The target is a DUF403 domain-containing protein from Rhodocyclales: MTECAVHVVQSGLRHFLPACLFADRLLGVLRLVQCHRALCAGWSHTDVGHPCARDGVVSGLDEALASCRAASPARSDGAFVDEIEAGWQALLATRGQLSAEMAFLRHSRLIEQILGRIGLLAEQWPGLDREQDRLVSDYARQLPALAECLGQIRGMCCGVAAQGGCTAFKRTRLLFLCSSAQALLVTAYQCYRGIAPPVEALVARTATESLVHIVRAGFLRERVDYPVAAFYKTATESIDTVFAWIERIGADLKDSVGVNQE

Our starting binder is this nanobody, numbered sequentially along its chain: QVQLQESGGGLVQPGGSLRLSCAASGFTFGDSIMSWVRQAPGEGREWVSSIPPTGTTAYYADSVKGRFTIARDNVKNTLYLLMDSLKSDDTAVYYCARLHTRSRKTSWGQGTQVTVSS

Every structure and binding effect here is computed, not measured.

We begin with p.Tyr59Phe + p.Arg102Lys on the binder: predicted binding is far down against the starting design. Tyr59, in CDR2, rests against the target's Thr206 and Ala207. Arg102, in CDR3, forms a salt bridge with target Asp24 and hydrogen bonds to its backbone and to Glu247. Without the tyrosine's hydroxyl and the arginine's guanidinium group, the binder cannot be placed reliably, though we can't say which loss matters.

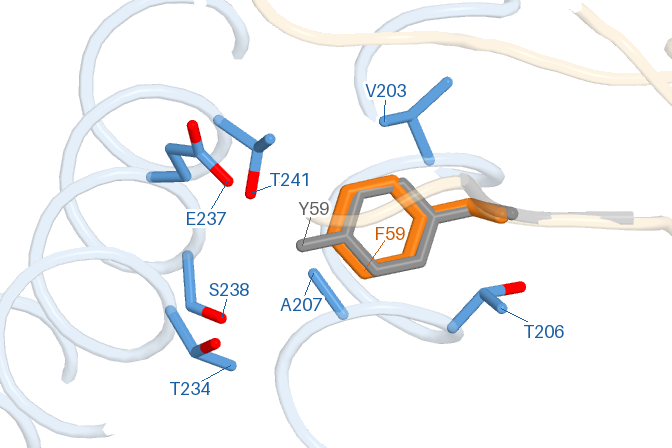
Here is p.Tyr59Phe, old side chain gray and new one orange, with target residues including Thr206 and Ala207 in blue. Only one of the repeated predictions is pictured each time, with dashes for its possible hydrogen bonds; the text follows the consensus of the predictions, so the two can differ.

Benchmarked against the parent sequence, meaning our best design so far, p.Lys105Arg ranks higher for predicted binding. Both side chains at this CDR3 position form a salt bridge with target Asp255, so the contacts alone don't explain the gain. Perhaps arginine's broader charged group meets the carboxylate more easily. We carry Arg105 forward.

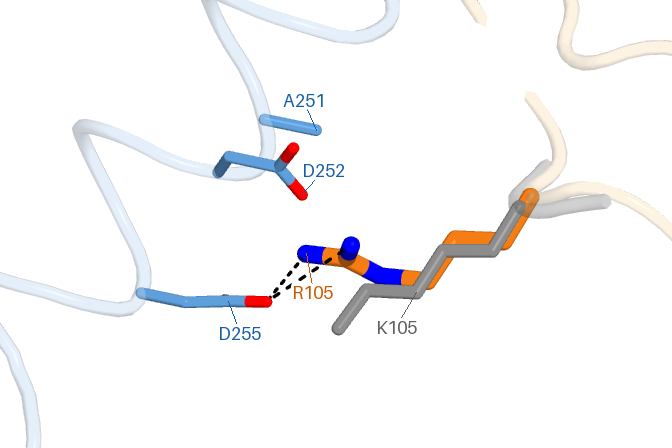
This is p.Lys105Arg beside target Ala251, Asp252 and Asp255.

With p.Tyr59Ser, the modelled interaction suffers badly. Serine keeps a hydroxyl but gives up the ring that lies against target Thr206 and Ala207, and no dependable complex emerges. It is probably too short to cover that stretch of helix.

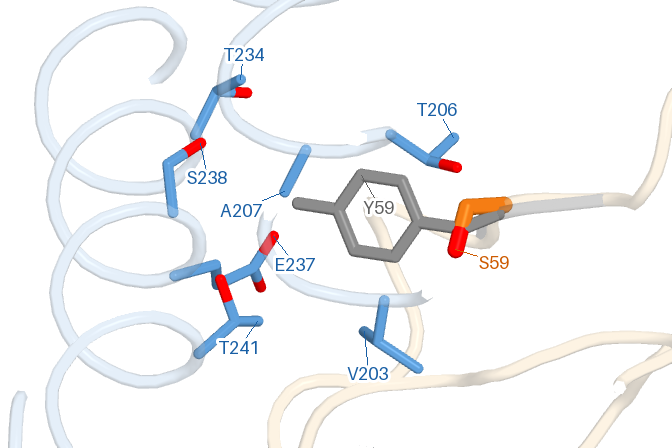
The p.Tyr59Ser mutant is laid onto the parent's pose, near target Thr206 and Ala207.

Versus the parent sequence, p.Tyr59Asp is predicted to bind far worse. Again the ring is gone and the binder's placement is uncertain. Aspartate would also bring a charge beside target Thr206 and Ala207, where it may shed water without finding a partner.

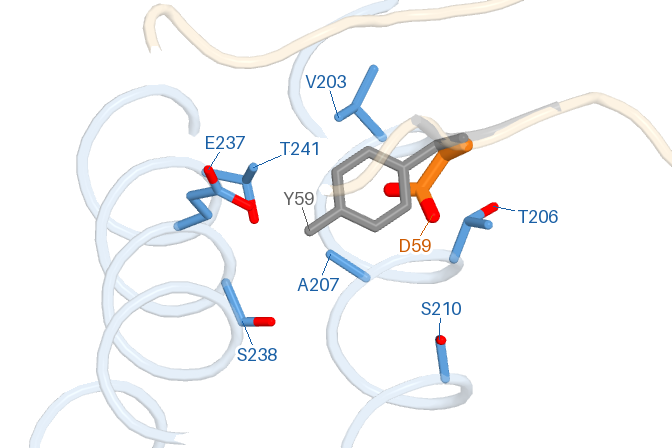
We see p.Tyr59Asp overlaid on the parent's pose, with target Thr206, Ala207 and Ser210.

Now p.Tyr59Thr on the binder: computed binding is sharply down. Threonine offers a methyl group as well as a hydroxyl, yet no convincing arrangement replaces the packing on target Thr206 and Ala207. Taken with serine and aspartate, this suggests that small polar residues cannot stand in for a broad ring.

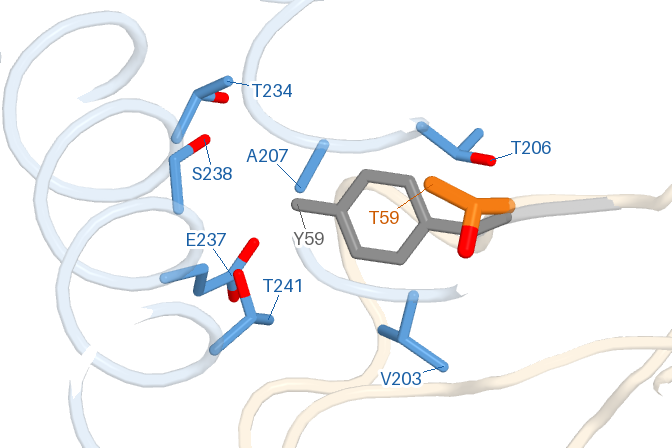
Target Val203, Thr206 and Ala207 appear with p.Tyr59Thr, placed in the parent's pose.

Set against the parent sequence, p.Ile33Leu ranks far lower for predicted binding. Ile33, in CDR1, presses against target Thr241, whereas the leucine mutant has no well-defined docking. The two residues are the same size and similarly hydrophobic, so the likely issue is where the side chain branches.

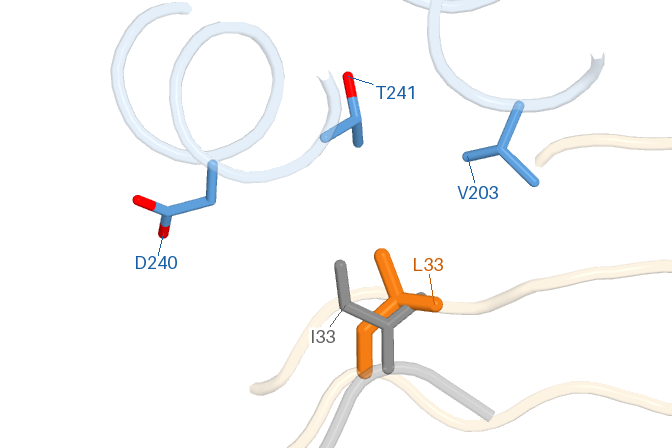
This view shows p.Ile33Leu with target Val203, Asp240 and Thr241.

The predicted interaction between the target and the p.Pro52Tyr mutant suffers greatly. Pro52, in CDR2, sits against target Glu237, and with tyrosine the binding geometry becomes unclear. A large, rigid ring may simply not fit here.

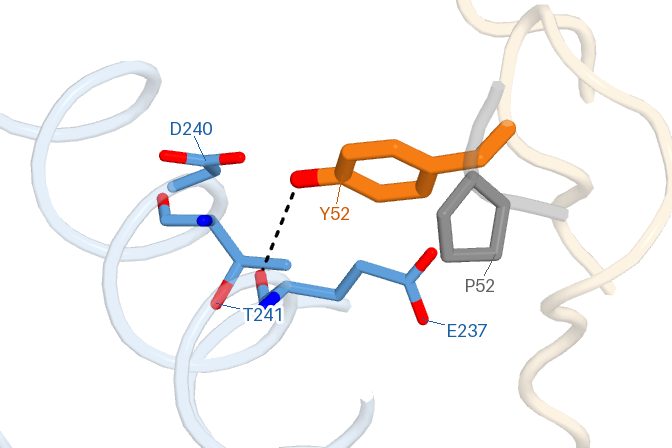
Here p.Pro52Tyr is drawn with target Glu237, Asp240 and Thr241.

Compared with the parent sequence, p.Ile33Thr + p.Thr54His is expected to bind much worse. Threonine makes the contact with target Thr241 smaller and more polar, while bulky histidine replaces a CDR2 residue that hydrogen bonds to target Glu237. We get no trustworthy complex, and either mutation could be responsible.

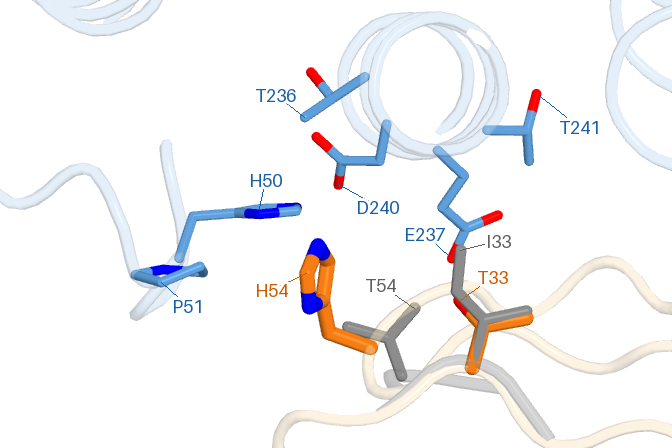
The p.Ile33Thr + p.Thr54His mutant is superimposed on the parent's pose, by target Glu237 and Thr241.

Take p.Ile33Leu + p.Leu99Gln on the binder: predicted binding drops steeply. Leu99, in CDR3, nestles against target Val199, Glu200 and Val203, a partly hydrophobic patch that glutamine might suit poorly. The mutant cannot be docked with confidence, but that is already true of p.Ile33Leu alone, so we learn little about position 99.

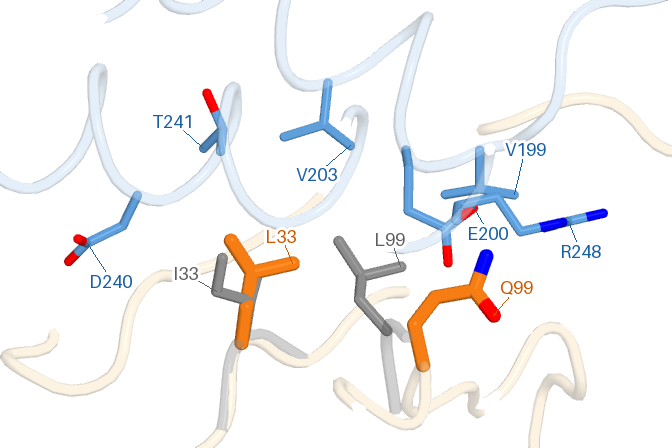
Laid onto the parent's pose, p.Ile33Leu + p.Leu99Gln appears with target Val199, Glu200, Val203 and Thr241.

Benchmarked against the parent sequence, p.His100Ala ranks far higher for predicted binding. Like histidine, alanine at this CDR3 position touches target Glu200, Glu247 and Arg248, and its backbone hydrogen bonds to Glu200. Histidine's hydrogen bond to the Glu247 backbone disappears, and the binder's Arg102 trades its own backbone hydrogen bond to Glu247 for packing. A plausible reading is that histidine crowds this spot, and relief is worth more than those bonds. Ala100 joins the parent sequence.

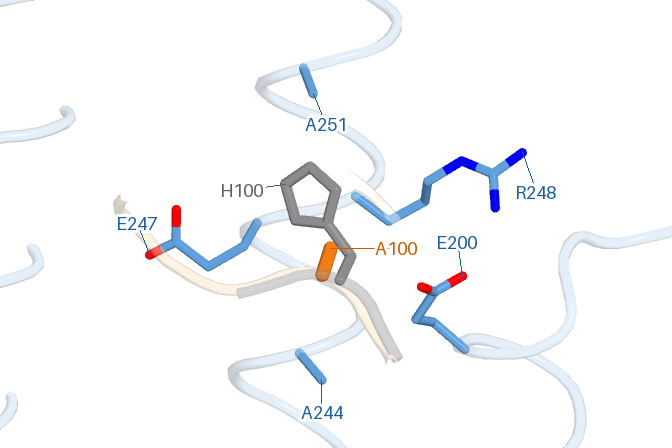
This is p.His100Ala among target Glu200, Glu247 and Arg248.

With p.Arg102Gln, the modelled interaction is essentially unaffected. The salt bridge to target Asp24 becomes a neutral hydrogen bond, while the bond to that residue's backbone and the packing against Glu247 remain. Hydrogen bonding apparently serves about as well as charge here. The parent sequence keeps Arg102.

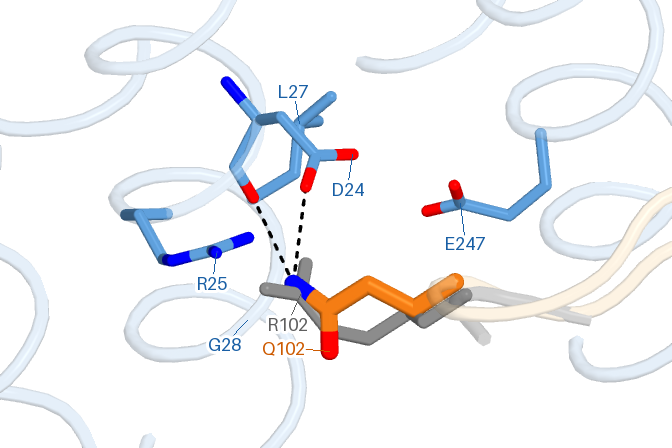
We see p.Arg102Gln next to target Asp24, Arg25 and Glu247.

Versus the parent sequence, p.Arg105Pro is predicted to bind far worse. Proline cannot make arginine's salt bridge to target Asp255, and the binder no longer settles into a clear position. Proline also restricts the backbone, so it may distort CDR3.

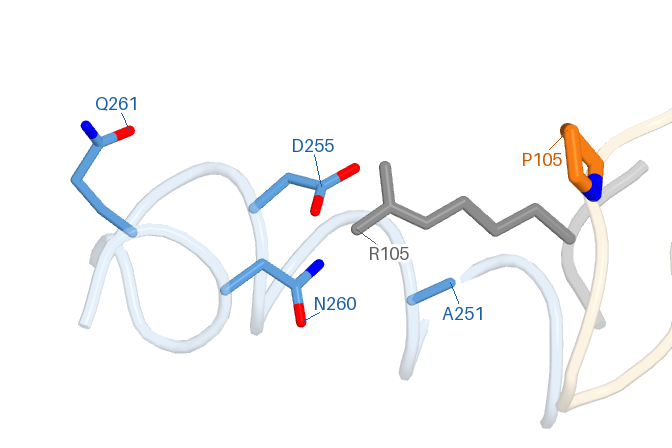
Target Ala251 and Asp255 are shown with p.Arg105Pro.

Next, p.Pro52Met + p.Arg104Gly on the binder: computed binding is up. Met52 keeps proline's contact with target Glu237 and also reaches Thr241, perhaps because a flexible chain fits where tyrosine's ring does not. Nearby, binder Thr57 gains a hydrogen bond to target Lys233 and leans on Glu237. In exchange, binder Thr54 and Thr56 lose hydrogen bonds to Glu237, and binder Ile33 loses touch with target Asp240.

Position 104 makes no lasting target contact as either arginine or glycine, but glycine could change how CDR3 bends, so we can't credit methionine alone. Both mutations go forward.

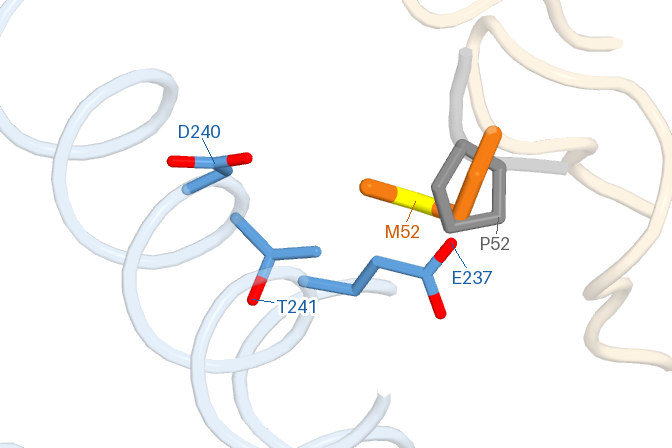
Here is p.Pro52Met beside target Glu237, Asp240 and Thr241.

Set against this new parent sequence, p.Arg105Phe ranks lower for predicted binding. Arg105 now lies against target Ala251 as well as pairing with Asp255. Phenylalanine preserves the packing but offers no polar contact, which probably accounts for the decline.

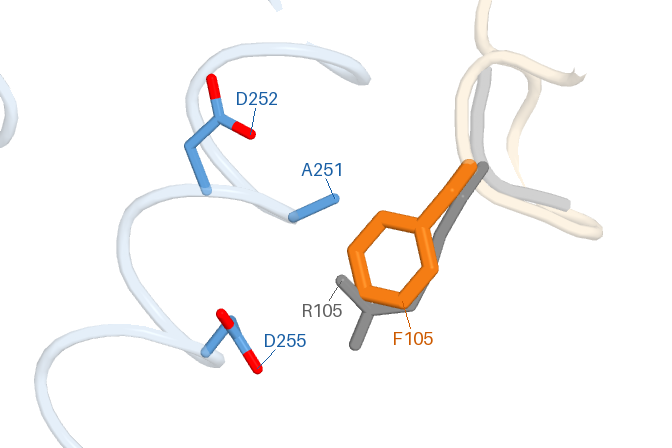
This view has p.Arg105Phe with target Ala251, Asp252 and Asp255.

The predicted interaction between the target and the p.Arg105Asn mutant is about unchanged. Asparagine also keeps target Ala251 and loses the Asp255 salt bridge, but it hydrogen bonds to Asp252, and binder Thr106 gains a hydrogen bond to target Arg248. These polar contacts seem to compensate. With no clear gain, Arg105 stays.

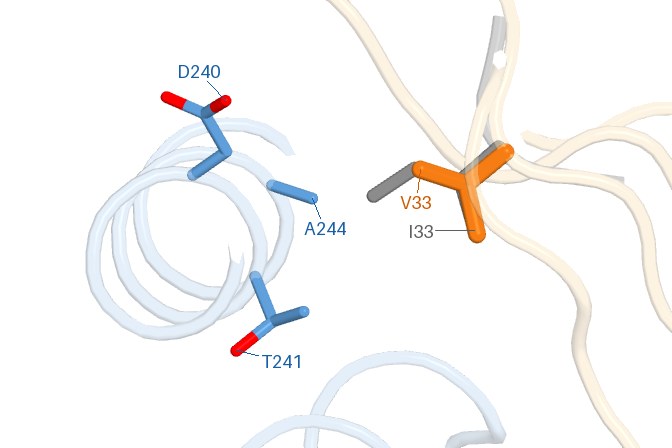
We see p.Arg105Asn near target Arg248, Ala251, Asp252 and Asp255.

Relative to the parent sequence, p.Ile33Val is expected to bind worse. Valine branches as isoleucine does but is one carbon smaller, and it no longer holds the contact with target Thr241. That extra reach appears to matter.

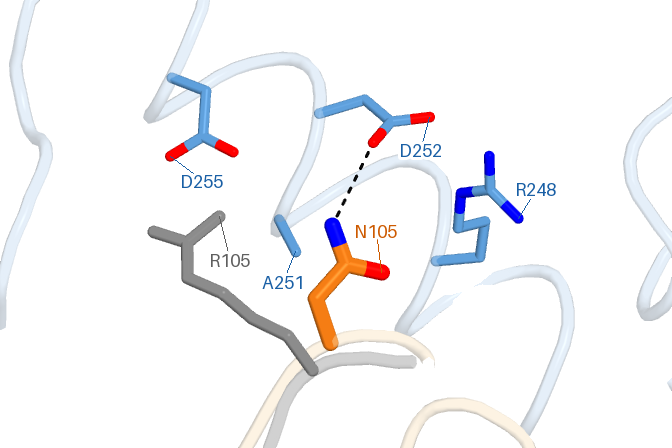
Here p.Ile33Val is drawn with target Asp240, Thr241 and Ala244.

And p.Ile33Lys on the binder: predicted binding is far down. A long, charged chain replaces the compact hydrophobic one against target Thr241, and no reliable complex is found. You might expect help from the neighbouring Asp240, but the site seems to need isoleucine's shape more than a complementary charge.

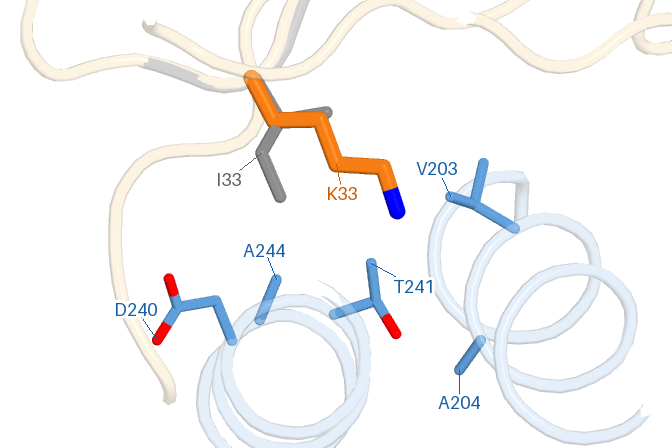
The p.Ile33Lys mutant is overlaid on the parent's pose, near target Asp240 and Thr241.

Our best design overall carries p.Pro52Met + p.His100Ala + p.Arg104Gly + p.Lys105Arg. It ranks far above the start for predicted binding, and its interface is modelled with confidence.

Its sequence is: QVQLQESGGGLVQPGGSLRLSCAASGFTFGDSIMSWVRQAPGEGREWVSSIMPTGTTAYYADSVKGRFTIARDNVKNTLYLLMDSLKSDDTAVYYCARLATRSGRTSWGQGTQVTVSS

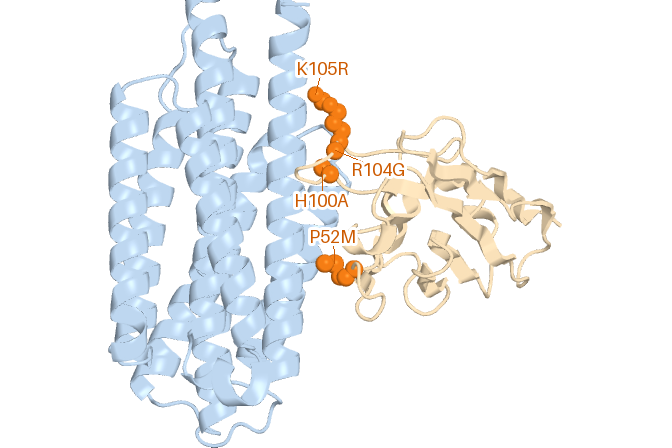
The whole final complex has the target in pale blue, the binder in pale orange and the side chains that differ from the start as orange spheres.

So what does this target want? Along its helices, the predictions favor closely fitted packing: the binder's Ile33 against target Thr241, and the ring of Tyr59 over target Thr206 and Ala207. They favor a small alanine at binder position 100, its backbone bonded to target Glu200, and flexible Met52 in combination with Gly104. The binder's Val37, Trp47, Ser50 and Leu99 cover the patch around target Val199 and Val203, though none is tested alone.

Toward the target's acidic residues, the predictions favor hydrogen bond donors, which need not be charged. Arginine or glutamine serves at binder position 102, facing Asp24, and arginine or asparagine at 105, facing Asp255 or Asp252. They argue against reshaping or shortening Ile33, small polar residues at 59, tyrosine at 52, a return to histidine at 100, and phenylalanine or especially proline at 105.